# Design review: a minibinder against a Burkholderiales hemerythrin-like domain-containing protein

Target sequence, possibly a single domain of the protein: MEPDSPEADDAVVMLVAQHRRLEELLRRLTGAEAEDRRREALQEAGDELALHLLAEERVFYPAVAGASTEDVLLESLEEHLALKRLVADLLVMDPADTTFGAKAHVLQEQCEHHHEEEEEHLFPKVVLLLPQAHRLDLGREMLREQGRLRRDGAPREALRGQTDAAEPLRAD

Starting binder, 67 residues: VSKEEIDKAFDKFMEKNHDYWLKNRKELKELEKKGYSPDSPEYLGRWGAFLKVLHRRYEKFKKKYGL

Co-folded model of the target and the binder:
């Protein structure tokens, strides 16, 4: 009999875990020098980043929007735009381009900054303001949305159409 | 008690619990260094313990302000 852990479905716990996975994927991208390894690492990091950002924008942020979170969420959405632009640029670059490594490094640094901002200034408020039952429902909804996006194929490619402006903040 | 007074009290509550939140992040990172994945019982259990304590502190805060 395996123990159940409701925290596995908690949206905040899930998002922090996704941050750690993304940071590892980006470390592999910045550490890759061979073209085929850069291409593979970019595709994997780009897909996981797209799933993460879009689940936040479509599910998480609308559910946690309110007077005490609005400023952080608006900043987070601008940071999402910056990340989407960097990924879109990398996706069309020749991995042998002399600036590929530098742009991948900037993506890594901006992603780490964005994760830190959420974990220090957003998530502490969310775990208190939303009941755990609500956060478990959100976690399941995020997984469902990410599953849908994954089945549509190549979610990194969706980001290339989202580089003009930050997504607007919607409230549930 | 006004809504504005409650909002200010909530901000102060968040400031008082900031170090506890940072401790949680540090302990989770230490588990990662030891090789525990985010879906392991050890990692999830640490989250559960921290959330339980935070929830208890927040219930006490809400009771103090009649929430």
């Amino acid at each position: 009999m395996e123990p159940d852990s409701p925290e596995a479905d908690d949206a905040v716990v899930m998002l922090v875990a996704q941050h750690r996975r993304l940071e590892e994927l980006l470390r592999r991208l910045t550490g890759a020098e061979a073209e085929d390894r850069r291409r593979e690492a970019l595709q994997e990091a780009g897909d996981e980043l797209a799933l993460h950002l879009l689940a936040e924008e479509r599910v998480f942020y609308p559910a946690v929007a309110g007077a005490s979170t609005e400023d952080v969420l608006l900043e987070s959405l601008e940071e999402h735009l910056a990340l989407k632009r960097l990924v879109a640029d990398l996706l069309v670059m020749d991995p042998a381009d002399t600036t590929f490594g530098a742009k991948a490094h900037v993506l890594q640094e901006q992603c780490e900054h964005h994760h830190e901002e959420e974990e220090e200034h957003l998530f502490p408020k969310v775990v208190l303001l939303l009941p755990q039952a609500h956060r478990l429902d959100l976690g399941r909804e995020m997984l469902r949305e990410q599953g849908r996006l994954r089945r549509d194929g190549a979610p990194r490619e969706a980001l290339r159409g989202q580089t003009d402006a930050a997504e607007p903040l919607r409230a549930d | 008690v006004s809504k504005e007074e409650i909002d200010k009290a909530f901000d102060k509550f968040m400031e008082k619990n900031h170090d506890y939140w940072l401790k949680n992040r540090k302990e989770l990172k230490e588990l990662e260094k030891k090789g525990y994945s985010p879906d392991s019982p050890e990692y999830l259990g640490r989250w559960g313990a921290f959330l339980k304590v935070l929830h208890r502190r927040y219930e006490k805060f809400k009771k103090k302000y009649g929430l």

The site was mostly helical. One target stretch ran from Ser5 to Arg20, and another led from acidic Glu119 and Glu120 into a hydrophobic patch spanning Phe123 to Leu129. Binder helix 1 lay along the second stretch and reached target Arg20, while helix 2 touched both stretches.

All structures and binding effects here were computational predictions, with no experimental measurements behind them. Each variant was made from the template, meaning the best design up to that point.

## Helix 2 and the polar edges

Relative to the starting template, swapping binder glutamate 32 to glutamine and leucine 44 to aspartate was predicted to disfavor complex formation. On helix 2, Leu44 had rested against target Ser5, Glu7 and Ala8, whereas Asp44 kept only Ser5, to which it hydrogen-bonded. Gln32, on helix 1, still met target Arg20. Lost packing and a carboxylate near target Glu7 were plausible costs, although this variant did not separate the swaps.

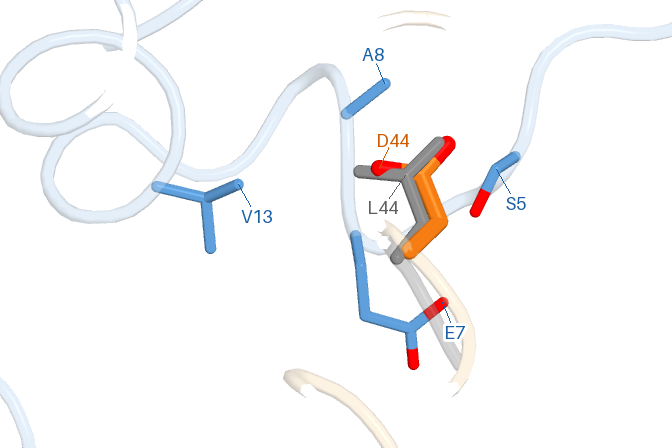
Binder leucine 44 (gray) to aspartate (orange), with target Ser5, Glu7, Ala8 and Val13 in blue. The close-ups each come from a single predicted structure, whose polar contacts are dashed; the description keeps to bonds found in a majority of the models.

Upon swapping binder leucine 51 to serine, the modelled complex formed more readily. The leucine had packed from helix 2 against target Val127, while serine only grazed Val127 and Arg135. Elsewhere, binder Met14 gained target Leu129, binder Asn17 gained target Leu128, and binder His18 hydrogen-bonded to the target's Glu120 backbone. A smaller side chain may have let helix 1 settle more favorably. Ser51 entered the template.

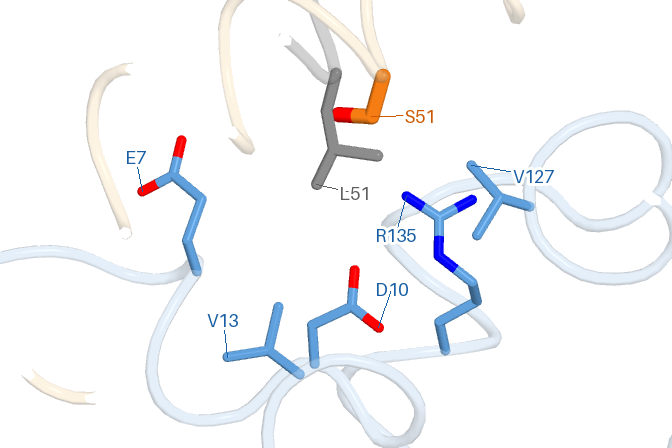
Binder leucine 51 to serine, with target Glu7, Asp10, Val13, Val127 and Arg135.

Consider binder serine 2 to threonine, which left predicted binding about the same. Neither side chain made lasting contact with the target from this terminal loop, and the template kept Ser2.

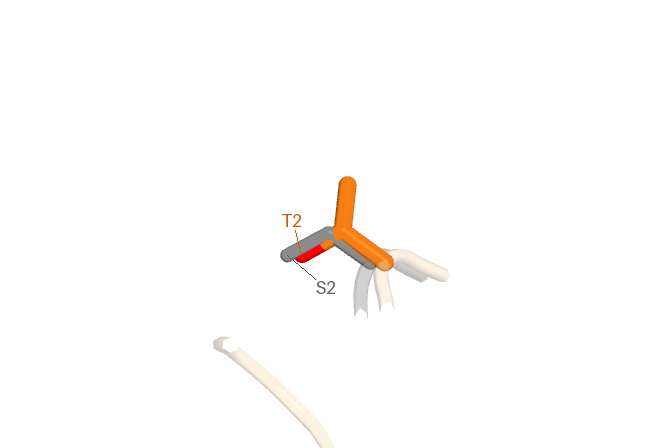
Binder serine 2 to threonine, with no target residue near enough to draw.

Relative to the template, binder leucine 44 to phenylalanine was predicted to strongly disfavor complex formation. Leucine had fitted against target Glu7, Ala8 and Val13, but the ring lay against Pro6 and Glu7. It was probably too bulky for the space that leucine had filled.

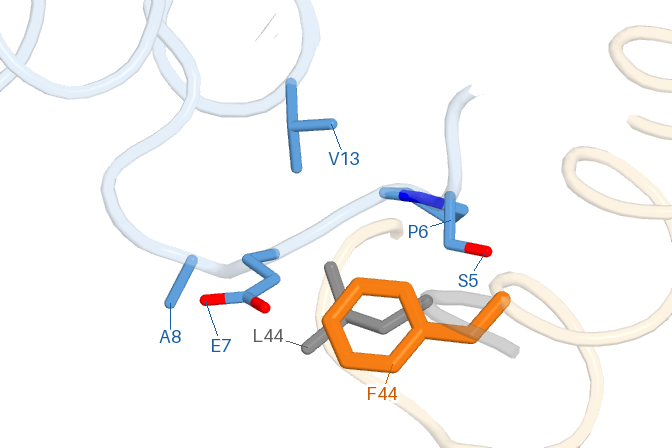
Binder leucine 44 to phenylalanine, with target Ser5, Pro6, Glu7, Ala8 and Val13.

Upon swapping binder arginine 25 to lysine and leucine 44 to isoleucine, the modelled complex formed far less readily. On helix 1, Arg25 had made salt bridges to target Glu119 and Glu120, whereas lysine paired with Glu116 and Glu120. Ile44 retained target Glu7 and Ala8 but lost Val13. Both swaps preserved chemical class, which suggested that shape mattered, whether arginine's broad guanidinium, leucine's branching or both.

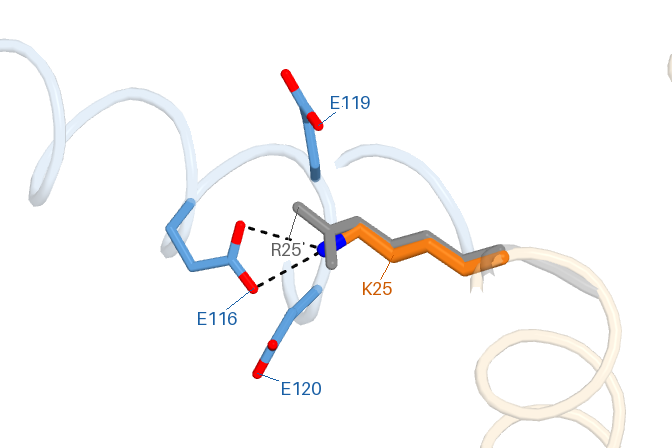
Binder arginine 25 to lysine, with target Glu116, Glu119 and Glu120.

Consider binder aspartate 11 to glutamate with tryptophan 47 to tyrosine, which improved predicted binding. Position 11 had no persistent target contact in either form. On helix 2, Tyr47 kept most of tryptophan's packing and its hydrogen bond to target Asp10. It also hydrogen-bonded to target Arg135, as binder Ser51 now did. A ring tipped with a hydroxyl seemed to suit this mix of valines and charged residues, though its effect was not isolated. Both swaps were carried forward.

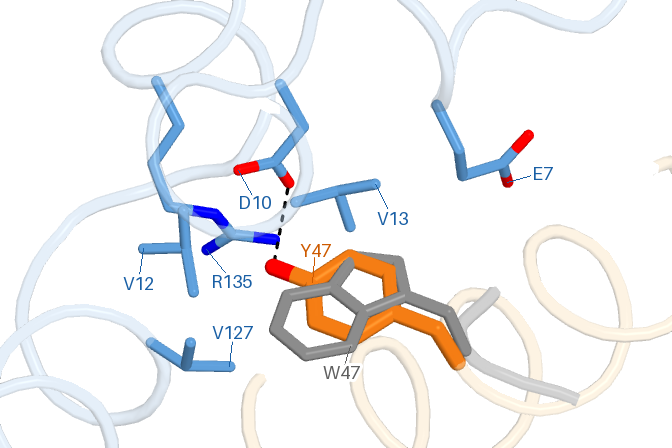
Binder tryptophan 47 to tyrosine, with target Glu7, Asp10, Val12, Val13, Val127 and Arg135.

## Helix 1 and the connecting loop

Relative to the template, binder phenylalanine 13 to glutamate with proline 38 to aspartate was predicted to strongly disfavor complex formation. Phe13 had covered target Leu128, and Pro38, in the loop, had sat against target Val16, Ala17 and Arg20. The variant could not be placed reliably on the target, so its contacts were unknown. Putting charges at these largely nonpolar contacts was the likely problem.

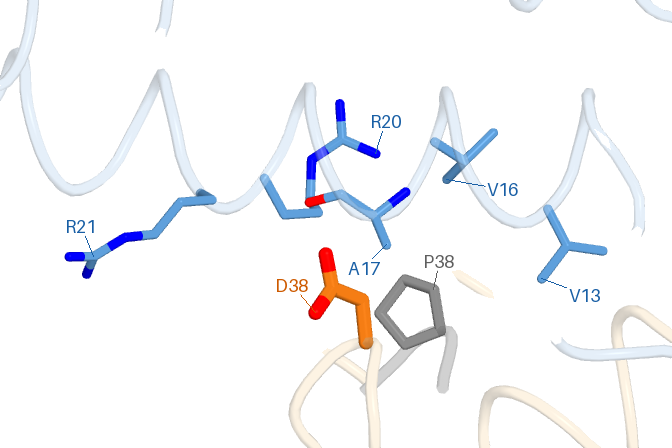
Binder proline 38 to aspartate, with target Val13, Val16, Ala17, Arg20 and Arg21.

Upon swapping binder histidine 18 to phenylalanine and asparagine 24 to leucine, the modelled complex formed much less readily. His18 had hydrogen-bonded to the target's Glu120 backbone and leaned on Pro124. Phenylalanine, whose ring cannot make that bond, merely brushed target Glu120 and His121. Position 24 stayed out of regular contact, making the histidine's loss the likelier, though unproven, cause.

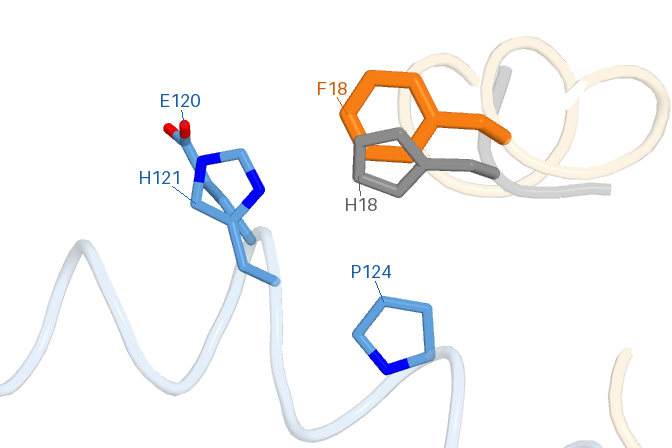
Binder histidine 18 to phenylalanine, with target Glu120, His121 and Pro124.

Consider binder glutamate 32 to glutamine alone, which worsened predicted binding. The salt bridge to target Arg20 became a hydrogen bond while the packing remained. Since the two side chains are similar in size, the negative charge appeared to be what counted.

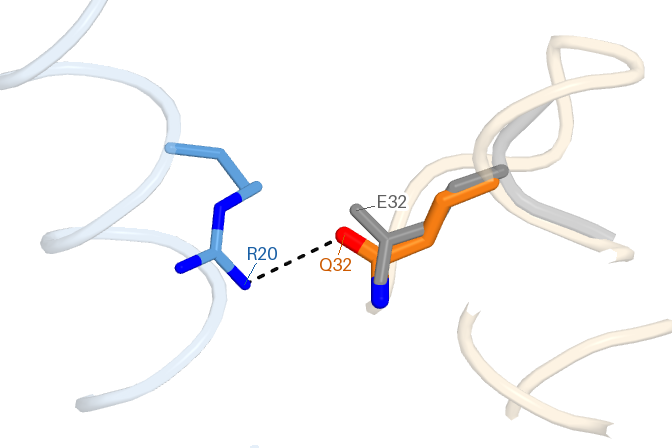
Binder glutamate 32 to glutamine, with target Arg20.

Relative to the template, binder methionine 14 to glutamine with glutamate 32 to glutamine was predicted to disfavor complex formation by a wide margin. Met14 had lain across target Lys125, Leu128 and Leu129, but Gln14 left them for a hydrogen bond to target Ser68. The salt bridge to target Arg20 disappeared again. The setback exceeded that of Gln32 alone, suggesting that a polar contact did not make up for methionine's hydrophobic packing.

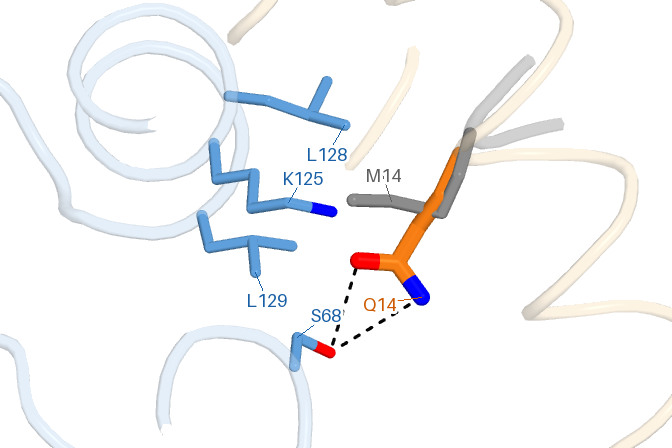
Binder methionine 14 to glutamine, with target Ser68, Lys125, Leu128 and Leu129.

## Around target Val127 and Arg135

Upon swapping binder leucine 22 to arginine and tyrosine 47 to asparagine, the modelled complex formed far less readily. On helix 1, Arg22 replaced packing against target Glu120 with a salt bridge. Asn47 reached only target Val13, giving up tyrosine's broad packing and its hydrogen bonds to target Asp10 and Arg135. Asparagine was probably too short to span that surface, though Arg22 may also have contributed.

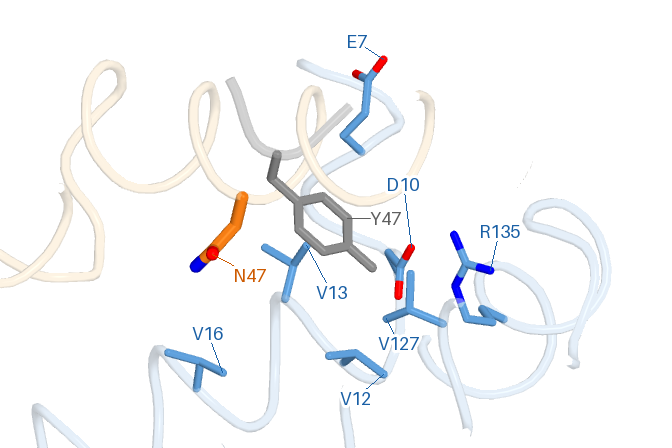
Binder tyrosine 47 to asparagine, with target residues including Glu7, Asp10, Val13, Val127 and Arg135.

Consider binder serine 51 to asparagine, which weakened predicted binding. Serine's hydrogen bond to target Arg135 gave way to packing against target Val127, which binder Leu54 no longer touched. As with the original leucine, the larger side chain may have crowded this spot.

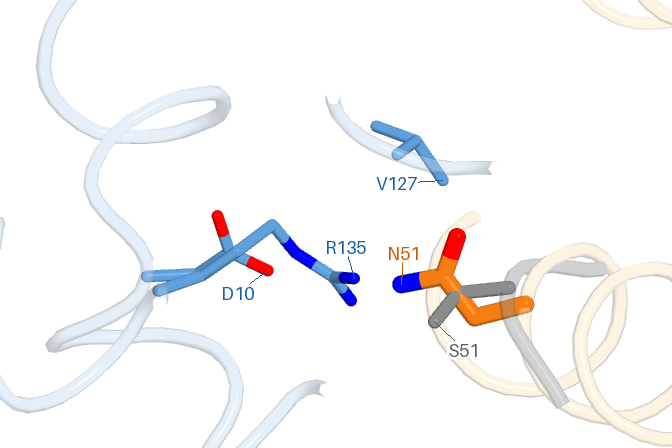
Binder serine 51 to asparagine, with target Asp10, Val127 and Arg135.

Relative to the template, binder glutamate 32 to tryptophan with serine 51 to tyrosine was predicted to disfavor complex formation. Trp32 lay against target Arg20 without a salt bridge and hydrogen-bonded to target Glu24. Tyr51 met target Pro3 and Val127 in place of Arg135. The binder shifted, and its Phe13 and Asn17 came off target Leu128. Added bulk at either position could have caused the movement.

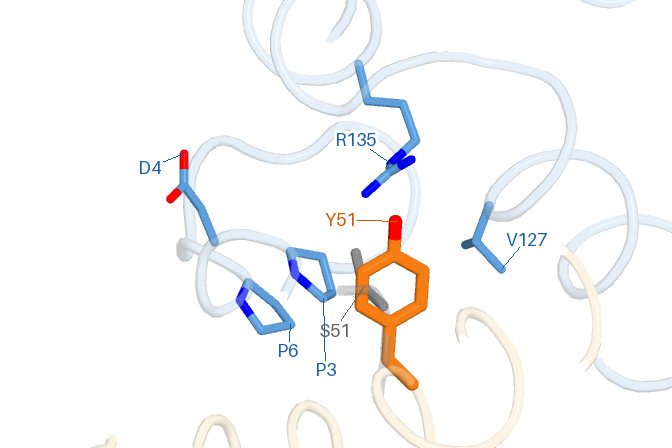
Binder serine 51 to tyrosine, with target Pro3, Asp4, Pro6, Val127 and Arg135.

## The flanks at target Leu128 and Arg20

Upon swapping binder asparagine 17 to leucine, the modelled complex formed less readily. Both side chains touched target Leu128 from helix 1, so the local contact did not explain the result. Binder Phe10 and Met14 lost target Leu129, and binder His18 lost target Pro124, which hinted at a less favorable seating of the helix.

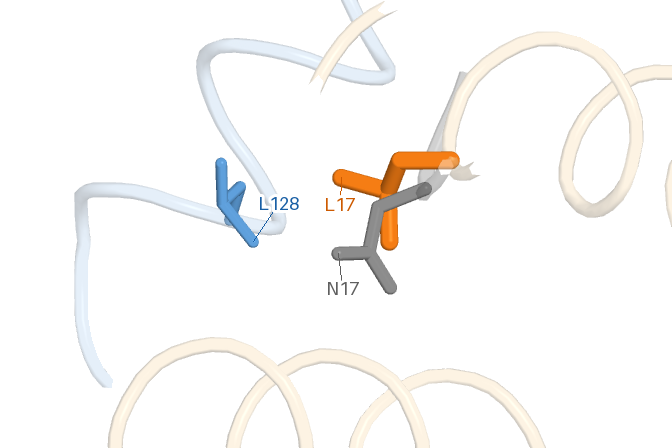
Binder asparagine 17 to leucine, with target Leu128.

Consider binder lysine 29 to leucine, which strengthened predicted binding. This helix 1 lysine had held a positive charge near target Arg20. Leucine made only glancing contact there, so relief of repulsion was the likely benefit. Across the interface, binder His55 gained a hydrogen bond to the target's Leu128 backbone and packing against Leu130 and Pro131, although binder Ser51 lost its bond to target Arg135. Leu29 joined the template.

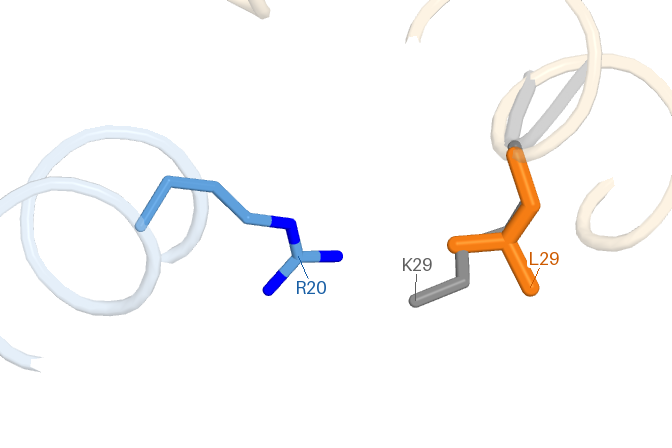
Binder lysine 29 to leucine, with target Arg20.

Relative to the template, binder tyrosine 58 to lysine was predicted to disfavor complex formation. Lys58, on helix 2, kept tyrosine's contacts with target Leu128 and Leu129 and added a hydrogen bond to the Leu129 backbone. However, binder His55 lost its newly gained contacts. The aromatic ring may have covered the leucines better and helped hold this end of the helix in place.

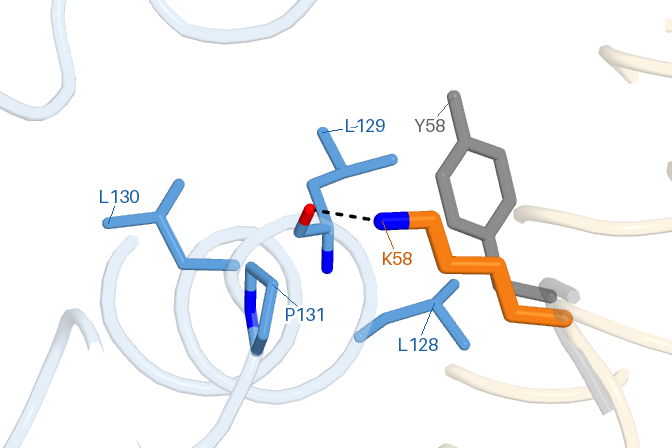
Binder tyrosine 58 to lysine, with target Leu128, Leu129, Leu130 and Pro131.

## The interface as a whole

The best design combined aspartate 11 to glutamate, lysine 29 to leucine, tryptophan 47 to tyrosine and leucine 51 to serine. It was predicted to bind far better than the starting design, and its interface was modelled with confidence.

Final binder: VSKEEIDKAFEKFMEKNHDYWLKNRKELLELEKKGYSPDSPEYLGRYGAFSKVLHRRYEKFKKKYGL

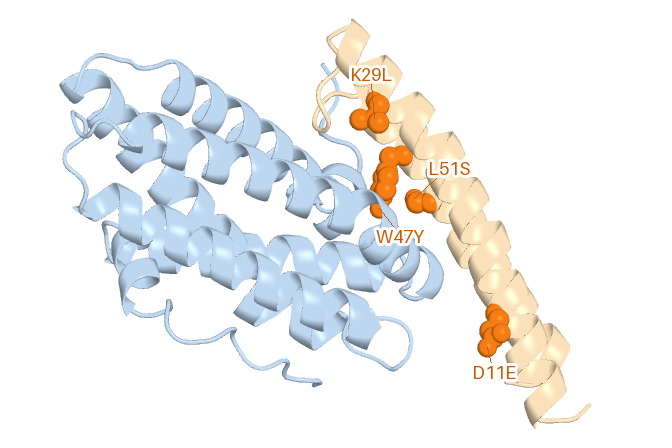
The final complex, with the target in pale blue, the binder in pale orange and the side chains that differ from the start as orange spheres.

The predictions favored a binder that covered the target's hydrophobic patch with Phe13, Met14, Trp21, Leu54 and Tyr58, although Trp21 and Leu54 were never varied. Polar binder residues had a place beside them: asparagine fared better than leucine at 17, and His18 and His55 hydrogen-bonded to the target backbone. Against the target's N-terminal helix, the favored binder had proline at 38, leucine at 44 and a hydrogen-bonding aromatic at 47, with a small serine nearby at 51.

The predictions also favored complementary charge, with binder Arg25 facing target Glu119 and Glu120, and binder Glu32 and an uncharged residue 29 facing target Arg20. They argued against bulk at 51, a different shape at 44, a short side chain at 47 and charged or polar replacements at 13, 14, 38 and 58, though the evidence against those changes at 13, 38 and 47 came only from paired swaps.